# Side-chain replacements in a nanobody against a Pseudomonas PAAR domain protein

The surface this nanobody covered, on a PAAR domain-containing protein from Pseudomonas, was a patch of strands and adjoining loops, offering small hydrophobic side chains and exposed backbone.

Target sequence: MQQNYLLTISDLFLTRKGVRCGACSEVAILDDGVEVDRVVFSGKTTHFRRCYKGKPGLSAVITSGPGSIEMKPGLLGMTTDKVVGAYPV

Starting nanobody: EVQLVESGGGLVQTGDSLRLSCAASGSILGILNMAWFRQAPGKQRELVARVDPDGQAYYADFAKVRFTISRDTAKQTVYLQMSSLRPEDTAVYYCAVFTKSSLYWGQGTQVTVSS

Computed backbone of the complex, before any changes:
């Protein structure tokens, strides 16, 4: 069974001397606490969203780098929204 | 291999404070983020907070005001200071440690907040 997710990273940047700079954050995809995949976000953005496909019950956590990560089931299936900021996969 | 030992859980009343500790041992040189997760009955395990090797902390929205994560890098021990506890904070709290290639979990410590 496949589930579509919207995987969203927020505040992907480092601040140095008051200036926002690009950053790299590593994200673990978890299946019931077990890491099943690792995804890297690189760039500078306050908000970036991508699609992710996998089994039901997955979640995400940042293992390294700045920002916050959210992983939610997609309501519209395979639809990809355009976003500004982070480098695409 | 990394072993994790949580402590500090227990039964408390609404409005109380509690401090959780988690000590990492074994192959600790490769540890990146350390984190606390929680899991309430019938719910998925959710991030509470994480802290990077430089001590920078990041919080889930529900934790931003009431919880503080901190880390003693020399001991590779992570703490969670919880204040103004509410019944909805009742859960098993898990320590987690990330390396470049692996994720390690503690066995969990129960926190119960009574009305």
């Amino acid at each position: 069974m496949q589930q579509n997710y919207l995987l969203t990273i927020s505040d992907l940047f480092l601040t140095r001397k008051g200036v926002r700079c690009g950053a790299c954050s590593e994200v673990a995809i978890l299946d019931d606490g077990v890491e099943v995949d690792r995804v890297v976000f690189s760039g500078k953005t306050t908000h970036f969203r991508r699609c992710y496909k996998g089994k039901p019950g997955l979640s995400a956590v940042i293992t390294s780098g700045p920002g916050s990560i959210e992983m939610k089931p997609g309501l519209l299936g395979m639809t990809t929204d355009k976003v500004v900021g982070a480098y695409p996969v | 291999e990394v072993q994790l030992v949580e402590s500090g859980g227990g039964l408390v009343q609404t409005g109380d404070s509690l401090r959780l500790s988690c000590a990492a041992s074994g192959s600790i040189l490769g540890i990146l983020n350390m984190a606390w997760f929680r899991q309430a009955p019938g719910k998925q395990r959710e991030l509470v907070a994480r802290v990077d090797p430089d001590g920078q902390a990041y919080y889930a929205d529900f934790a931003k005001v009431r919880f503080t994560i901190s880390r003693d890098t020399a001991k590779q021990t992570v703490y969670l200071q919880m204040s103004s506890l509410r019944p909805e904070d009742t859960a098993v709290y898990y320590c987690a440690v990330f390396t470049k290639s692996s994720l390690y979990w503690g066995q969990g410590t129960q926190v119960t907040v009574s009305s």

All structures and binding outcomes here were computed, and none was measured. Numbering is sequential along each chain, with no antibody scheme applied.

Initially, the binder's N33, R50 and Y58 lay along the target's I62–G67 stretch. Binder F37, L47 and F98 met target V61, while binder L103 rested on target L30. Each candidate was built on, and compared with, the best design so far.

## Candidate 1: T99→D

T99→D in CDR3 was predicted to make a poorer binder and was dropped. Threonine had hydrogen-bonded to target R38 through its backbone. Aspartate might have seemed a natural partner for arginine, but that bond had not involved the binder's side chain. No reliable pose emerged to explain the loss.

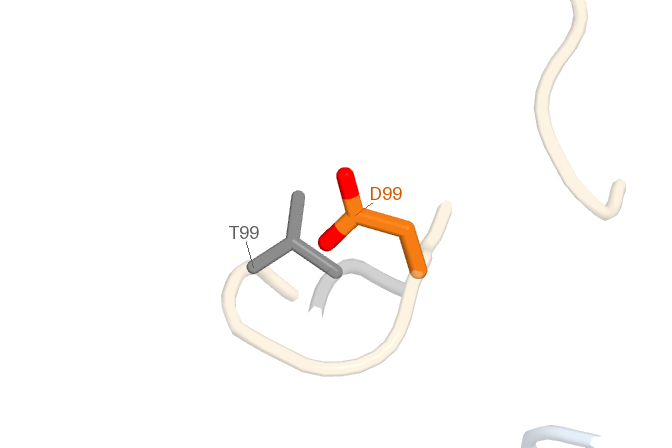
T99→D, with the old side chain gray and the new one orange; target residues, blue in these close-ups, are too distant to appear. The close-ups each come from a single predicted structure, whose polar contacts are dashed; only those that persist from model to model count as bonds in the text.

## Candidate 2: F98→V and S102→T

These CDR3 replacements seemed to hurt predicted binding and were discarded. F98 had packed against target V61 and T63, while S102 only grazed target E35 and R38. Valine may have been too short to replace the ring, but the pose was uncertain and the two effects were inseparable.

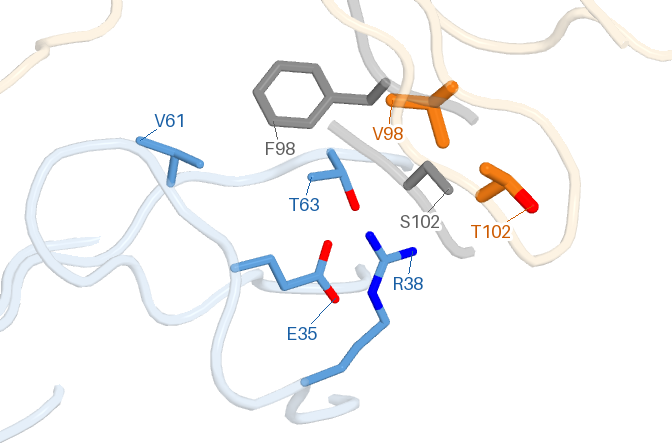
F98→V and S102→T near target E35, R38, V61 and T63.

## Candidate 3: Y58→R and F98→L

With Y58→R and F98→L applied, predicted binding was reduced, so neither stayed. Y58 in CDR2 had lain against target P66 and G67, a surface suited to a flat ring. Both aromatic contacts were replaced at once, and the model could not place the binder confidently.

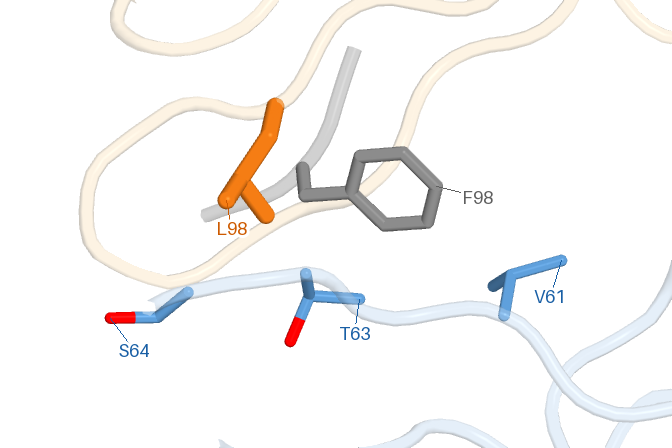
F98→L beside target V61, T63 and S64.

## Candidate 4: N33→I and R50→N

Against the target, N33→I and R50→N made for a worse predicted binder and were set aside. N33 in CDR1 had hydrogen-bonded to the backbone of target I62 and T63. R50 in CDR2 had packed on target I62 and bonded to the G65 and G67 backbone. Isoleucine's side chain cannot hydrogen-bond and asparagine lacks arginine's reach, though no dependable pose showed whether either mattered.

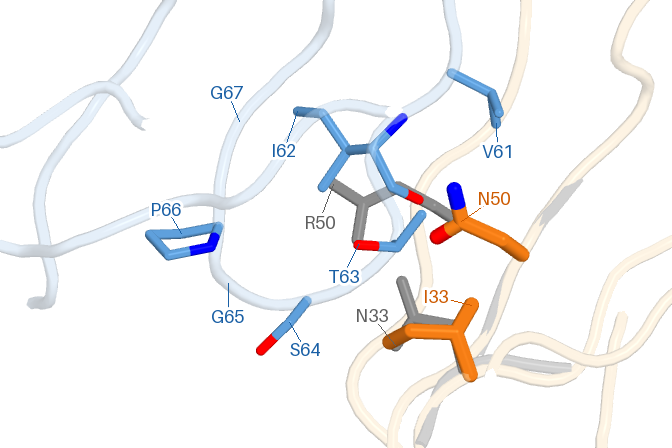
N33→I and R50→N, overlaid on the earlier pose along target V61–G67.

## Candidate 5: R50→H and Y58→D

This CDR2 pair was predicted to give a poorer binder, leaving the starting design in place. Histidine shortened the side chain that had reached the target's glycine backbone, and aspartate put a charge where tyrosine had covered target P66. Either could have contributed; the pose was unresolved.

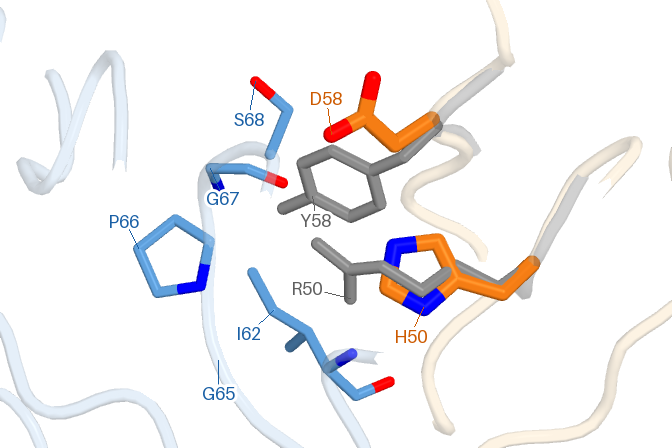
R50→H and Y58→D, overlaid on the earlier pose near target I62 and G65–S68.

## Candidate 6: N33→F and S102→R

N33→F and S102→R seemed to help predicted binding, and together gave the new best design so far. F33 gave up asparagine's hydrogen bonds but still packed on target T63. R102 reached target V34, plausibly using the hydrocarbon part of its long side chain.

The pose also shifted. Binder Y58 gained target G65, F98 gained A28, and S101 formed a backbone-to-backbone bond with E35. Binder F37 left target V61, while R50 and W105 lost their bonds to G67 and G33, respectively. Neither replacement could be credited alone.

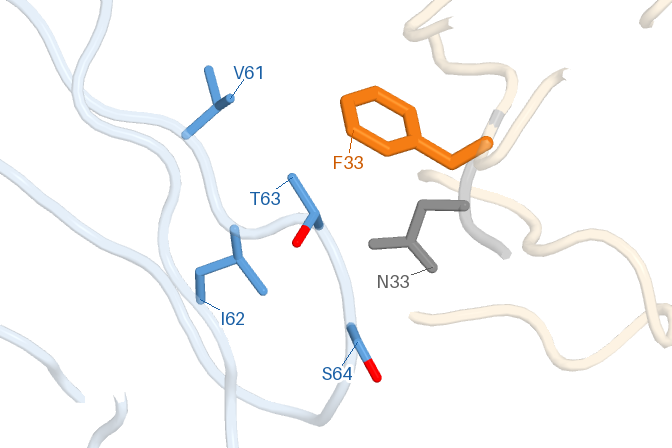
N33→F beside target V61, I62, T63 and S64.

## Candidate 7: F33→W

With F33→W applied, modelled binding was reduced, and phenylalanine stayed. Tryptophan retained target T63, added V61 and hydrogen-bonded to the I62 backbone. Binder R50 also regained target G67, and S101 made further contact with E35. These gains did not explain the outcome: more contacts were no guarantee of a better prediction.

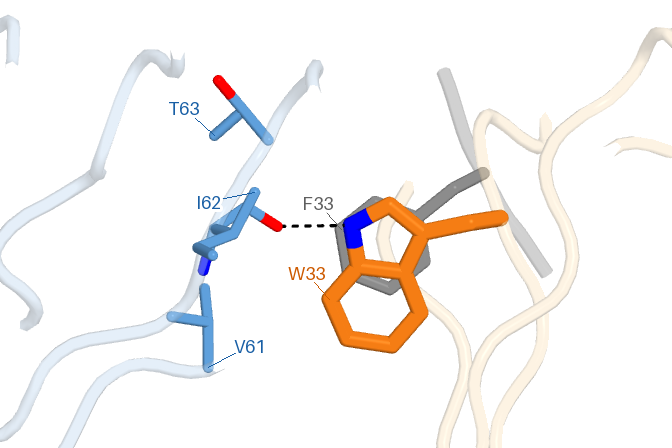
F33→W against target V61, I62 and T63.

## Candidate 8: F98→W and R102→L

F98→W and R102→L made for a far worse predicted binder and were rejected. F98 had been sitting against target A28, E35 and T63, and R102 against V34. Leucine looked chemically reasonable beside valine, and tryptophan preserved aromatic character, yet no convincing pose remained to separate their effects.

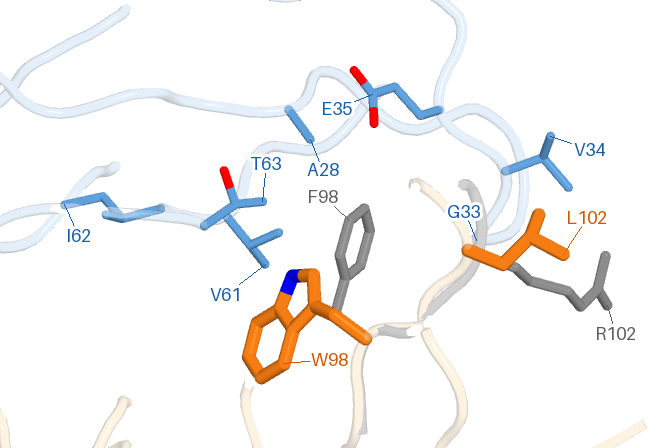
F98→W and R102→L, overlaid on the earlier pose near target A28, G33–E35 and V61–T63.

## Candidate 9: F33→M and Y58→T

F33→M with Y58→T was expected to be a much poorer binder and went no further. Flexible methionine replaced the ring on target T63, and short threonine replaced the ring on G65 and P66. Losing both flat surfaces may have been costly, although the binder's placement was too uncertain to tell.

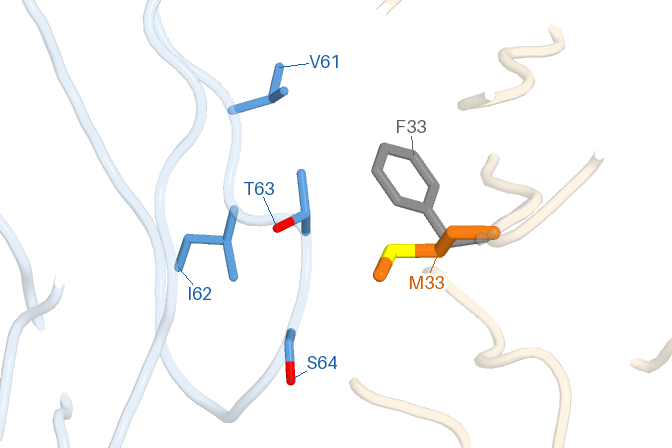
F33→M, overlaid on the earlier pose beside target V61–S64.

## Candidate 10: K100→R

K100→R in CDR3 seemed to improve predicted binding and was carried forward. In the starting pose, K100 had bonded through its backbone to target R38, but by now it had no stable target contact. Neither did arginine, which kept the positive charge, so contacts left the gain unexplained.

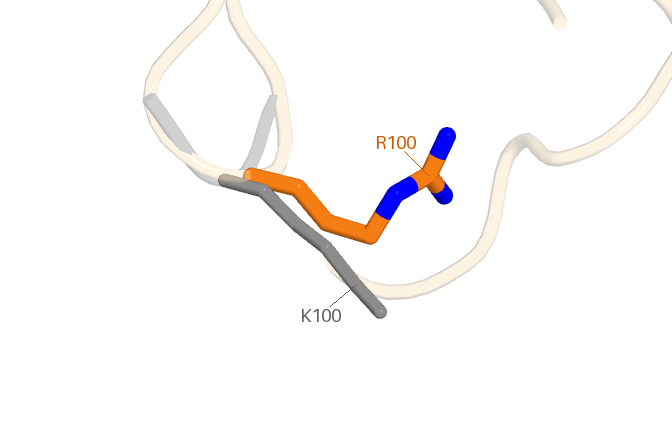
K100→R, with no target residue near enough to draw.

## Candidate 11: F33→L and F98→Q

With F33→L and F98→Q applied, predicted binding fell sharply, and both were abandoned. F33 had by now covered target V61 and T63, with F98 on A28, E35 and T63. The candidate removed both rings from around T63 and put a polar amide beside small A28. That plausibly undermined the packing, though no trustworthy pose confirmed it.

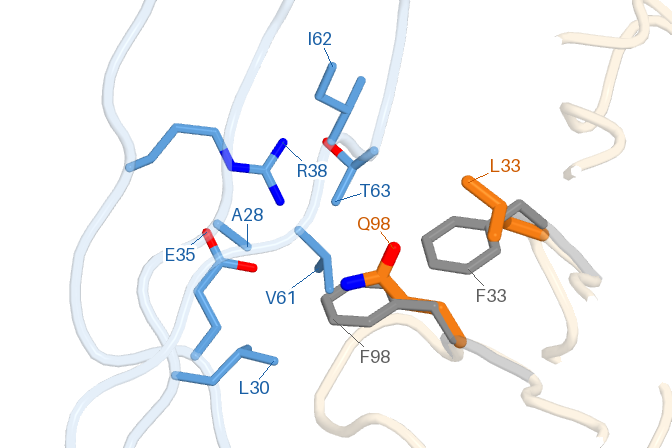
F33→L and F98→Q, overlaid on the earlier pose near target A28, L30, E35, R38 and V61–T63.

## Candidate 12: L32→T and D52→E

L32→T and D52→E made for a better predicted binder, which became the best design so far. In CDR1, L32 had lacked a lasting contact, whereas T32 packed on target T63. In CDR2, D52 had only brushed target T63, whereas E52 hydrogen-bonded to the G65 backbone, perhaps thanks to its extra methylene. Binder F98 also picked up target L30. The gain belonged to the pair.

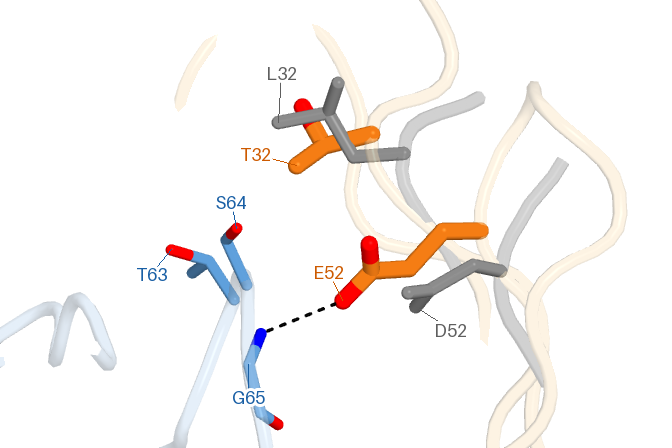
L32→T and D52→E beside target T63, S64 and G65.

## Candidate 13: T32→P

T32→P was predicted to make a much poorer binder, so threonine remained. Proline lost the contact with target T63, and binder F98 lost target L30 and V61, although R50 recovered its bond to G67. Proline restricts the backbone and may have reshaped CDR1 enough to disturb neighbouring packing.

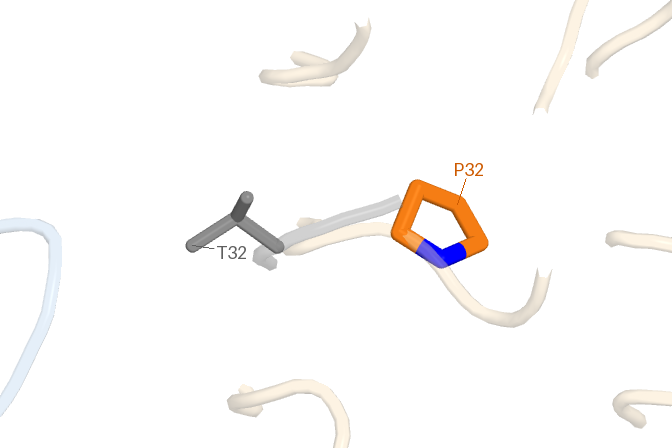
T32→P, with the previous binder overlaid on the new pose and no target residue within drawing range.

## Candidate 14: R50→V and L103→F

R50→V and L103→F seemed to damage predicted binding badly and were not kept. Valine could not reproduce R50's side-chain bond to the target G65 backbone. L103 in CDR3 had packed on target L30 and paired backbones with G33, where a bulkier ring might have fitted poorly. Without a credible pose, both explanations stayed tentative.

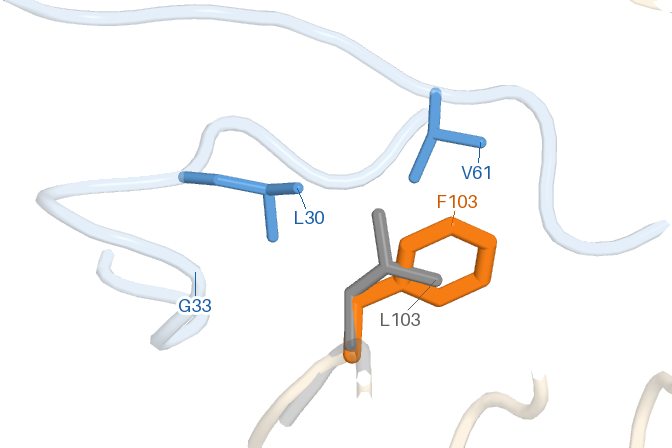
L103→F, overlaid on the earlier pose near target L30, G33 and V61.

## Candidate 15: F98→W

With F98→W applied alone, predicted binding was greatly reduced, and F98 was retained. Tryptophan touched the same target residues as phenylalanine: A28, L30, E35, V61 and T63. However, binder T32 lost target T63, suggesting that the larger ring unsettled the surrounding fit. Tryptophan could therefore also have contributed to candidate 8's decline.

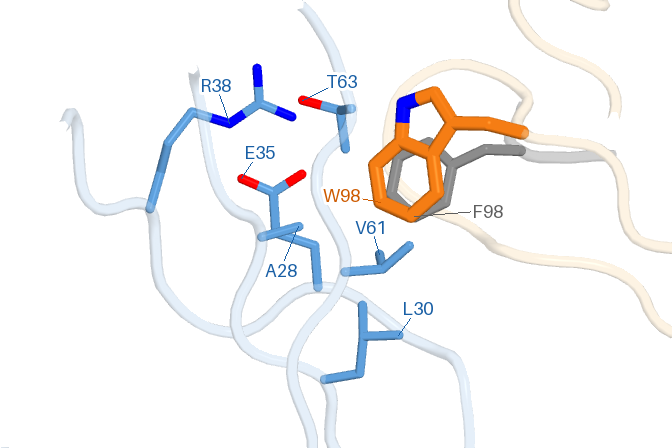
F98→W among target A28, L30, E35, R38, V61 and T63.

## Candidate 16: A57→I

A57→I in CDR2 made for an essentially unchanged predicted binder and was not adopted. Neither side chain held a consistent target contact, so the added hydrophobic bulk apparently had nothing to engage.

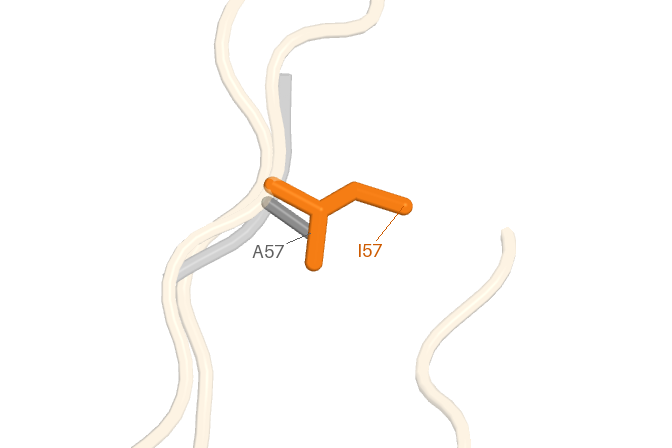
A57→I, with no target residue close enough to show.

## What the predictions favor for this target

The best design overall was candidate 12, carrying L32→T, N33→F, D52→E, K100→R and S102→R. It was predicted to bind far better than the start, with a confidently modelled interface.

Final nanobody: EVQLVESGGGLVQTGDSLRLSCAASGSILGITFMAWFRQAPGKQRELVARVEPDGQAYYADFAKVRFTISRDTAKQTVYLQMSSLRPEDTAVYYCAVFTRSRLYWGQGTQVTVSS

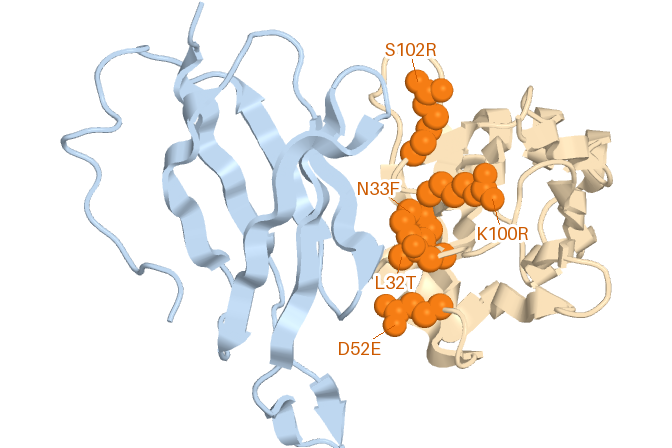
The final complex, with the target pale blue, the binder pale orange and changed side chains as orange spheres.

The predictions favored phenylalanine at binder positions 33 and 98, both covering target V61 and T63, with F98 extending to A28, L30 and E35. Small T32 added packing on T63. Along the target's I62–P66 stretch, they favored long polar side chains, R50 and E52, bonding to the G65 backbone, with aromatic Y58 over G65 and P66.

In CDR3, binder R102 and L103 supplied packing on target V34 and L30, while S101 and L103 paired backbones with E35 and G33. Arginine was preferred at binder position 100 for no visible reason. Binder framework D61 remained near the like-charged target D11, a possible repulsion that went untested.

The clearest things to avoid were tryptophan at binder positions 33 or 98, proline at 32 and aspartate at 99, each unfavorable alone. The predictions also argued against shortening R50 or removing the rings at 33, 58 and 98, although that evidence came only from paired replacements.